# Side-chain changes at the interface of a minibinder and an eL8-family protein

An arginine projecting from a helix of the target stood out in the starting complex, where acidic side chains from separate binder helices converged on it. The target was a ribosomal protein eL8/eL30/eS12/Gadd45 domain-containing protein from Synergistota, and its partner was a 73-residue minibinder. All structures and binding outcomes were predicted by computation rather than measured.

Target sequence: MPLNELAQSTRCAGANSVLRKIARGEAVKIFLAADTDAKLKDKINLAARESNIPVEIAEDSQQLGRACAVPRKTAVAAILKW

Starting binder sequence: SPSSSEEDAAITPMIEDFADDAVDEYLEKAGKSSSGDDDDEIIAKVVAEGSEDYPGYPAKIKAIAKRKLKAKR

This is the structural model for those sequences.
Amino acid sequence: MPLNELAQSTRCAGANSVLRKIARGEAVKIFLAADTDAKLKDKINLAARESNIPVEIAEDSQQLGRACAVPRKTAVAAILKW
Amino acid sequence: SPSSSEEDAAITPMIEDFADDAVDEYLEKAGKSSSGDDDDEIIAKVVAEGSEDYPGYPAKIKAIAKRKLKAKR
């Protein structure tokens, strides 16, 4: 469910992009890697909570990066409305 | 060919999306200031932020940020 949904959807990745999409109401669902730094986890969780957007934990940043088709680890990604 | 650093075709769209958002944000924060003086600062901030998630691509981030900024002016 989580990673296949992300891979088959319009998406963005990267903490700054995801935070902006949340603030603009353009994010539908957030994927946060379990091995993400705690400070970043807190920041993403706070932003998503304020916008009432669900956050799901992905097993690790390597799998999340692969789902986003990036060759590097990805701490956070979002499915976008369009 | 694989002879150069692995071309990260997938990472370029990620940097493009990041830079598009970041340049918009910094332009909005700068308000209606004149062009030129703020551009170098905006680009430097975009490169610094982008390098947190994409280490090893500062030149690519910078080039994309410059193009995005010019297009949005």

That arginine, R20, formed salt bridges with E25 on the binder's first helix and E49 on its second. Along the first helix, binder M14 rested against target V70, F18 against target N16, and D21 against R20 while pairing with target K21. Binder D53 and Y54 hydrogen-bonded to the target backbone at A15 and A13, respectively. Each mutant was compared with the parent sequence, meaning the best design up to that point.

## D17P+F18L+Y57A

D17P+F18L+Y57A was expected to weaken binding. In the parent, F18 lay against target N16, while D17 and the loop residue Y57 only grazed the target. The mutant could not be placed reliably. Proline lacks the amide hydrogen that a helix needs and may have distorted the first helix, although the loss of aromatic rings could also have contributed.

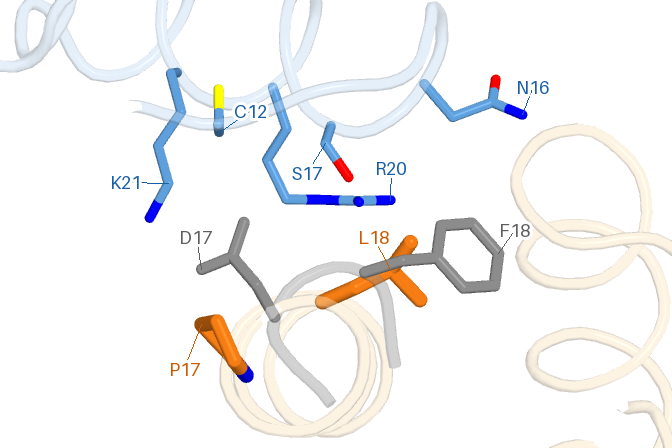
F18L and D17P near target N16, S17 and K21, with old side chains in gray, new ones in orange and target residues in blue. Each close-up shows one of several predicted models, with close polar atoms joined by dashes; the discussion ignores those that don't recur across predictions.

## M14W+F18T+D21W

After M14W+F18T+D21W, the predicted affinity was lower, and no dependable binding mode emerged. These first-helix positions had touched target V70, N16 and R20, respectively. Tryptophan could not reproduce the salt bridge from D21 to target K21, and its bulk may have crowded the interface.

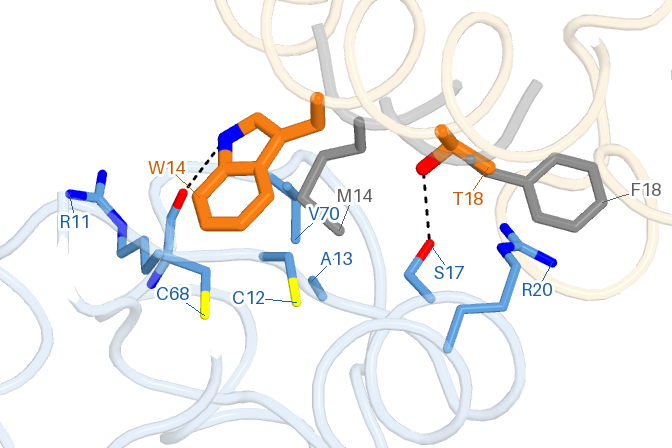
M14W and F18T beside target A13, S17 and V70.

## F18S+A22D+Y57Q

For the modelled complex, F18S+A22D+Y57Q was an affinity-reducing combination. F18 had packed against target N16, whereas A22 and Y57 had only brushed target R20 and R72. The mutant's position was uncertain, but trading nonpolar surface for polar groups plausibly cost packing.

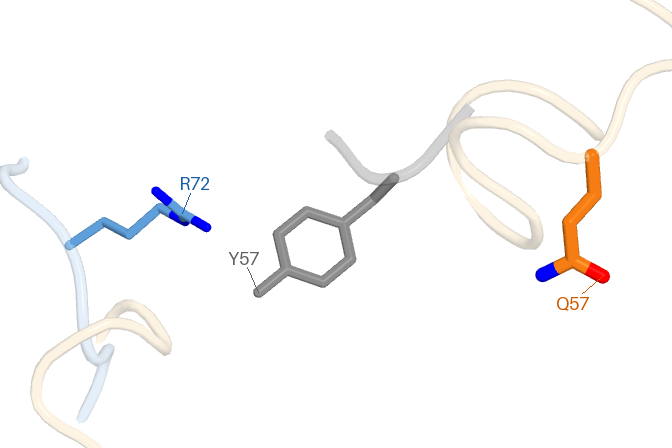
Y57Q near target R72, with the mutant superimposed on the parent's pose.

## D21Y+D53S

D21Y+D53S was predicted to hurt binding, and its docking was unresolved. Both changes removed an engaged carboxylate: D21 had paired with target K21, and D53, on the second helix, had bonded to the backbone of target A15. Tyrosine carries no charge, and serine may have been too short to substitute.

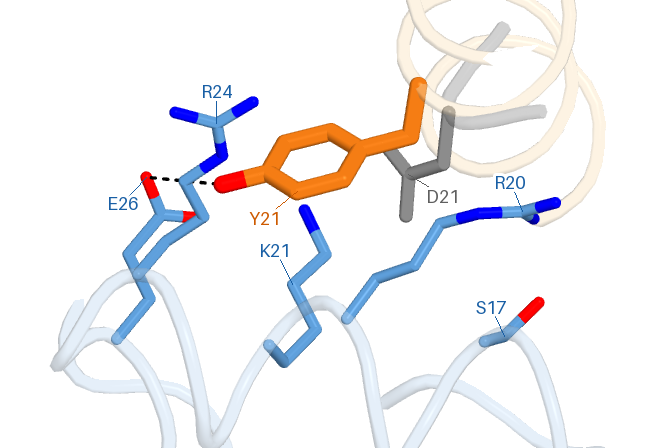
D21Y among target R20, K21, R24 and E26.

## D24S+E41Q

When D24S+E41Q was examined, computed binding was essentially unaffected. D24 had only skimmed target R24, and neither serine there nor either residue at position 41 made a lasting contact. Elsewhere, binder M14 reached target R11 and E25 gained a salt bridge to target R24, without evident benefit. The parent sequence was retained.

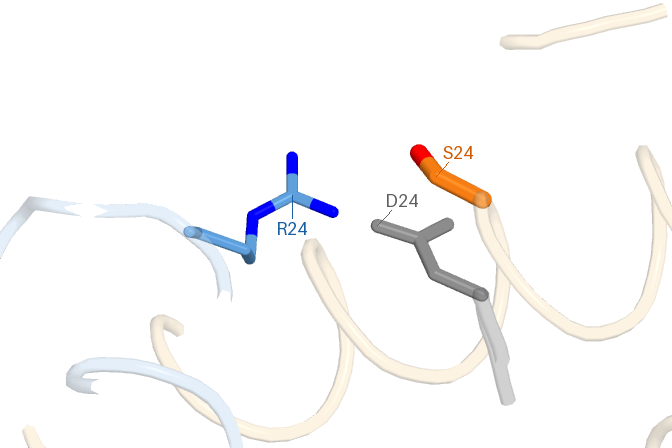
D24S beside target R24.

## E25R+Y26I+E49W

The E25R+Y26I+E49W mutant's predicted grip was looser than the parent's. E25 and E49 had both paired with target R20, while Y26 had no stable contact. No trustworthy pose resulted, but removing the acids and placing a positive charge near R20 probably turned attraction into repulsion.

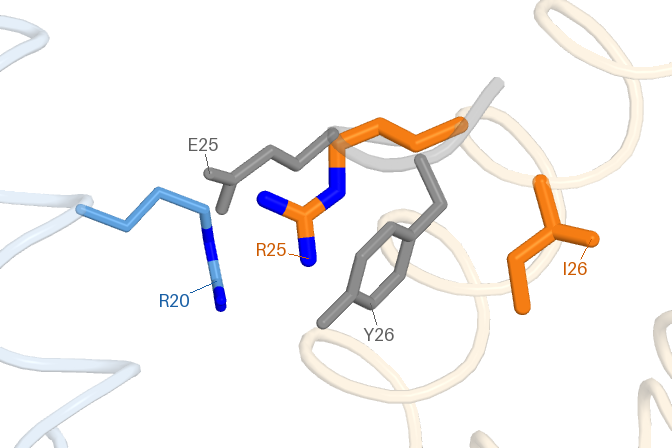
E25R and Y26I with target R20.

## I11W+M14S

I11W+M14S was expected to leave binding about as it was. On the first helix, I11 had lightly touched target V70, P71 and R72, and M14 had rested on V70. One side chain grew as the other shrank, but the mutant's placement was too uncertain to show any compensation. Neither change was kept.

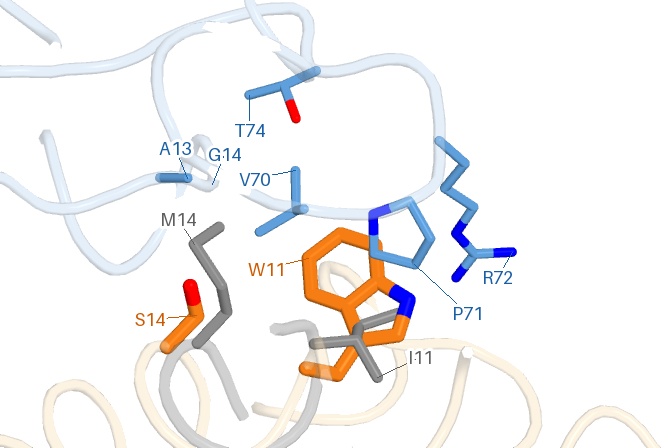
I11W and M14S near target V70, P71 and R72.

## F18N+E25D+E49L

After F18N+E25D+E49L, the computed affinity was about the same, and the parent stood. Asparagine at position 18 exchanged packing on target N16 for a hydrogen bond to target S17. D25 paired with target R24 as well as R20, while L49 stayed against N16 but lost the salt bridge to R20. Binder M14 shifted from target V70 to R11, and Y54 settled against target A13. Gains and losses may have cancelled.

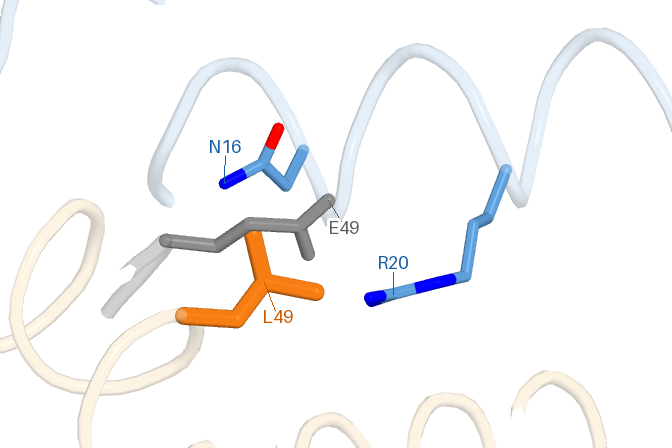
E49L beside target N16 and R20.

## F18E+Y26W+E49D

In the predicted complex, F18E+Y26W+E49D reduced affinity and left the binder's orientation in doubt. A charge replaced the ring that had met target N16, the acid at position 49 facing target R20 was shortened, and position 26, previously without a lasting contact, was enlarged. Their effects could not be separated.

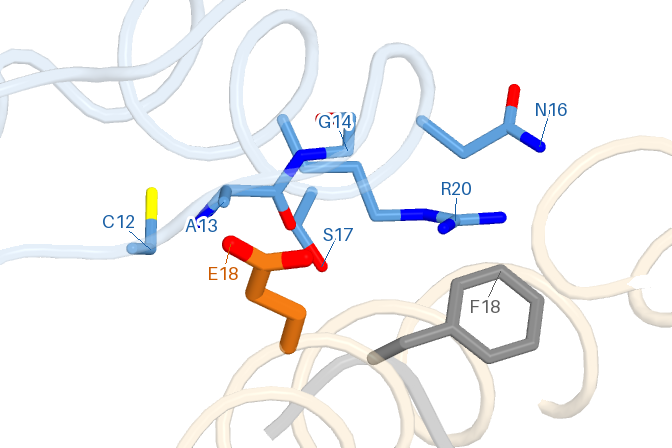
F18E near target N16, S17 and R20, with the mutant overlaid on the parent's pose.

## D8F+E25Q+D53M

D8F+E25Q+D53M hurt modelled binding and yielded no reliable pose. D8 had made no persistent contact, so the other changes were the likelier causes. Glutamine lacks the charge with which E25 had held target R20, and methionine is a poor substitute for D53 as a hydrogen-bond acceptor at the target A15 backbone.

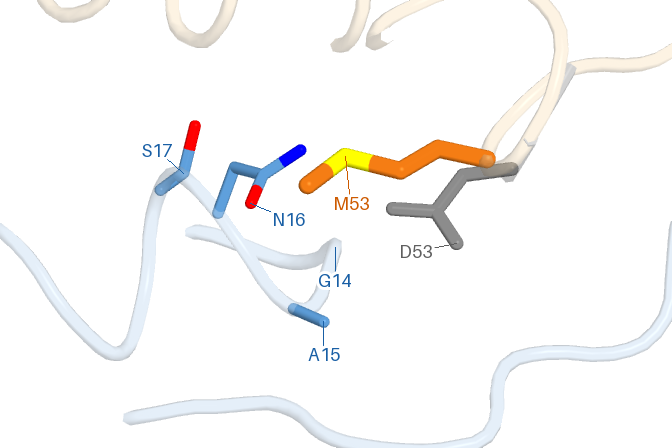
D53M near target G14, A15, N16 and S17, shown on the parent's pose.

## D53R+Y54L

With D53R+Y54L, predicted binding was diminished. These neighbours, where the second helix gives way to a loop, had hydrogen-bonded to the target backbone at A15 and A13. The new geometry was uncertain, but arginine reversed the charge beside a basic surface and leucine offered no hydroxyl, so both bonds were probably forfeited.

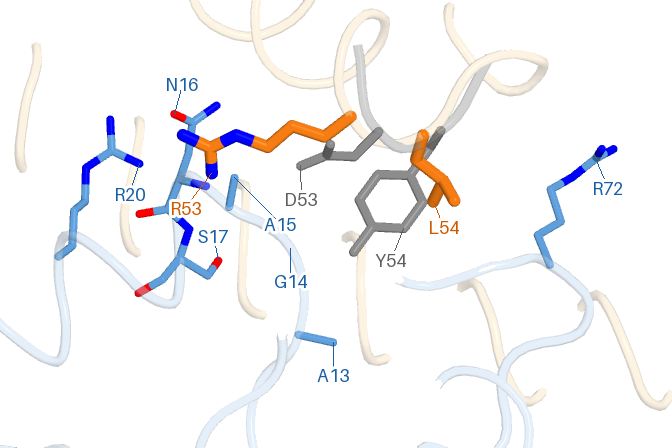
D53R and Y54L near target A13, A15 and S17, superimposed on the parent's pose.

## A10L+D24A+P55A

The computed grip of A10L+D24A+P55A was neither clearly tighter nor looser, and the changes were not adopted. All lay at the periphery: A10 near target A69 and P71, D24 near target R24, and P55 near target R72. Such marginal contacts may explain the tolerance, although the mutant could not be positioned with confidence.

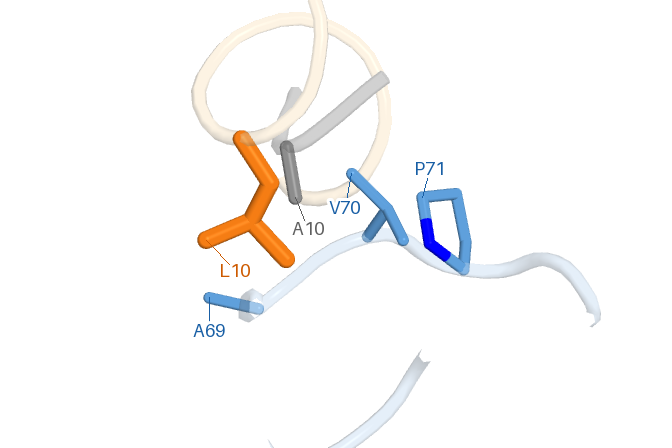
A10L beside target A69, V70 and P71.

## M14I+E25D

M14I+E25D was expected to improve binding greatly. The branched, less flexible isoleucine preserved the packing against target V70. The shorter aspartate retained the salt bridge to target R20 and added one to R24, a helical turn away. Binder F18 also came against target S17 and Y54 against target A13, while D21 gained a backbone hydrogen bond with R24.

This pattern suggested better seating of the binder as a whole. Neither change could be credited alone, particularly as D25 had paired with the same arginines in F18N+E25D+E49L without a net gain. The mutant became the parent sequence.

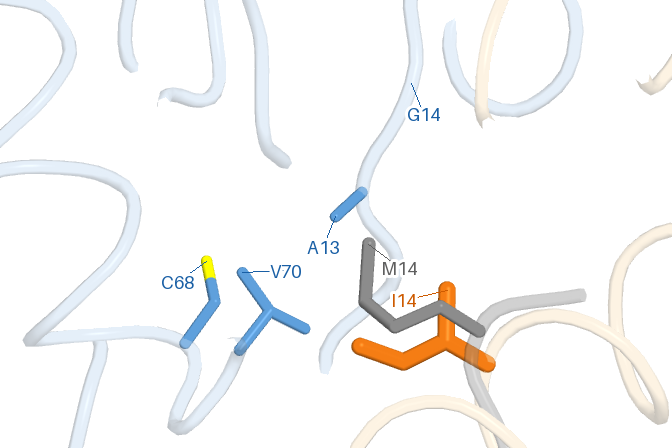
M14I among target A13, G14, C68 and V70.

## E7M+A10E+F18M

After E7M+A10E+F18M, the predicted affinity was far lower than that of the new parent. E7 had rested on target P71 and F18 on target S17, while A10 had grazed the target loop from A69 to P71. Flexible methionines may have supported the first helix less well, but no dependable pose was available to confirm this.

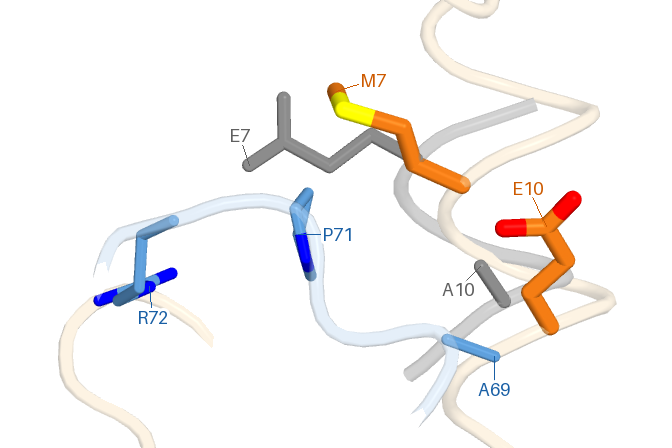
E7M and A10E near target A69, P71 and R72.

## A10E+E49D+K62R

For the modelled complex, A10E+E49D+K62R was affinity-reducing. E10 scarcely reached target A69, and position 62, on the third helix, stayed out of the interface. D49 kept the salt bridge to target R20 and the backbone hydrogen bond with target N16, but no longer packed against N16. Losing a methylene group may therefore have mattered here.

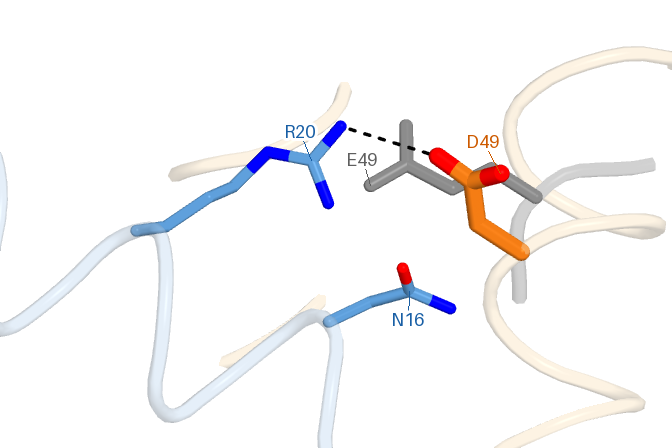
E49D beside target N16 and R20.

## S3N+A10E+P13R

S3N+A10E+P13R was predicted to help binding by a large margin. Neither S3 nor P13 had held a steady contact, and A10 had been marginal. Now N3, in the amino-terminal loop, lay against target P71, while E10 paired with target R11 and packed against A69 and V70. Binder R13 hydrogen-bonded to the backbone of R11, despite the closeness of their like charges.

Elsewhere, binder E7 reached V70, and D53 and Y54 bonded to target S17, whereas I14 left V70 and F18 drew back from S17. Since A10E had also appeared in mutants predicted to bind less well, its value probably depended on context; replacing proline may have regularized the helix around it. All three changes passed into the parent sequence.

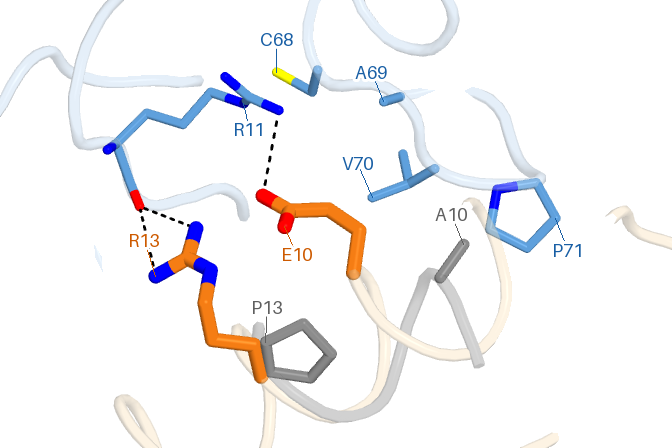
A10E and P13R with target R11, A69, V70 and P71.

## F18W+A22E

When F18W+A22E was examined, computed binding was sharply diminished, with no credible placement of the binder. F18 and A22 had only skirted target R20, and F18 also S17, so lost contacts did not explain the result. Larger side chains may have crowded the interface or the binder's own core.

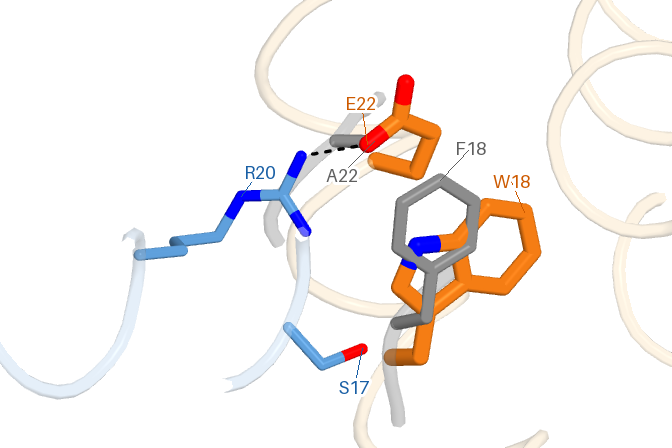
F18W and A22E near target S17 and R20.

## E7A+I14M+F18M

The E7A+I14M+F18M mutant's predicted grip was much looser. Alanine gave up the contacts of E7 with target V70 and P71, position 14 moved from target A13 to R11, and M18 only brushed target S17. Binder E10 shifted its packing from target A69 and V70 to R11, and I11 lost P71. Although binder Y54 and Y57 gained contacts with V70 and P71, respectively, the first helix appeared to have slipped off that loop.

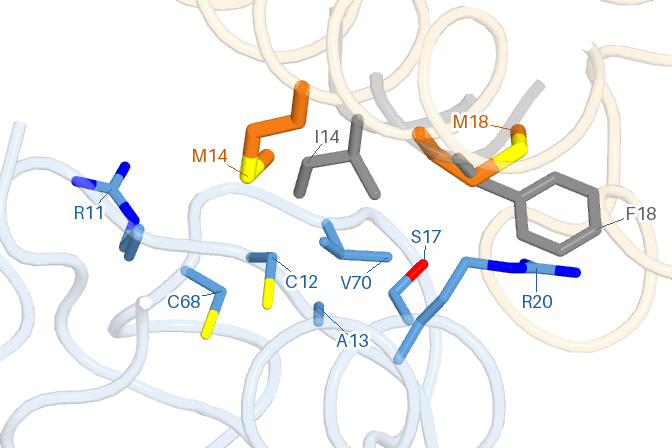
I14M and F18M among target R11, A13, S17 and V70.

## E7A+D37L

E7A+D37L was expected to leave binding roughly unchanged and was not carried forward. A7 still met target P71, though not V70, and position 37 on the second helix remained outside the interface. Binder F18 regained target S17 as D53 and Y54 lost hydrogen bonds to it. The tolerance of E7A here pointed to the methionines as the likelier liability in E7A+I14M+F18M.

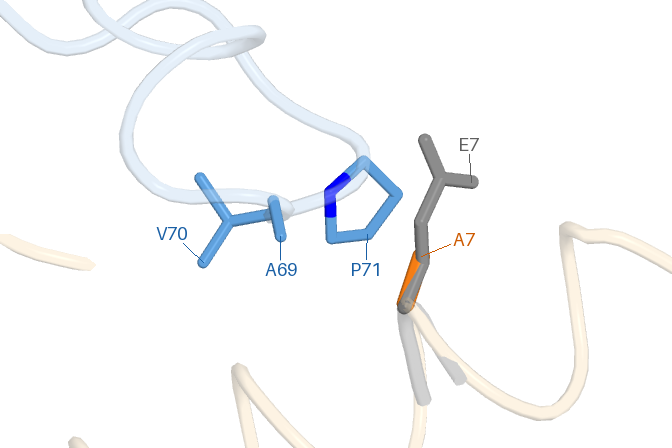
E7A beside target A69, V70 and P71.

## The resulting design and the target's preferences

The best design carried S3N+A10E+P13R+M14I+E25D. It was predicted to bind far better than the starting sequence, through a confidently modelled interface.

Final binder sequence: SPNSSEEDAEITRIIEDFADDAVDDYLEKAGKSSSGDDDDEIIAKVVAEGSEDYPGYPAKIKAIAKRKLKAKR

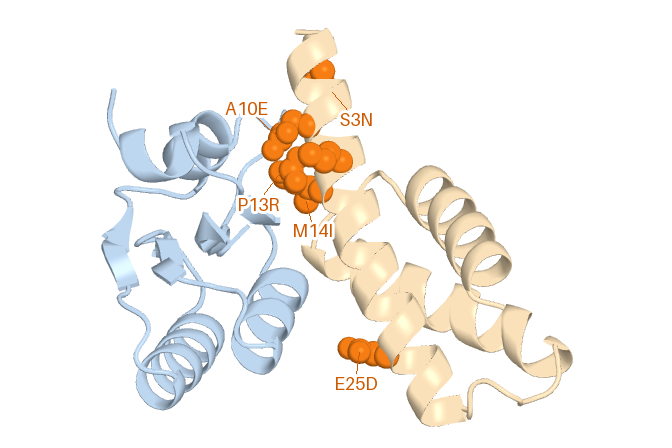
The whole final complex, with the target in pale blue, the binder in pale orange and side chains differing from the start as orange spheres.

The predictions favored an acidic binder face opposite the target's basic residues: E10 against R11, D17 and D21 against K21, D25 against R20 and R24, and E49 against R20. Length appeared to matter too, with aspartate retained at position 25 and glutamate, which also packed against target N16, at 49. Binder D53 and Y54 supplied a carboxylate and a hydroxyl suited to the target backbone between A13 and S17. Branched hydrophobic residues fitted binder positions 11 and 14, the former against target V70 and P71 and the latter against A13, while binder N3 and R13 extended the interface to P71 and the R11 backbone.

The predictions disfavored combinations that placed proline at binder position 17, removed the acid at 21, 25 or 53, or introduced one at 22. Phenylalanine was the safest choice at position 18, since only the mutant bearing asparagine there matched its parent. Because every mutant carried several changes, these preferences remained inferences from combinations.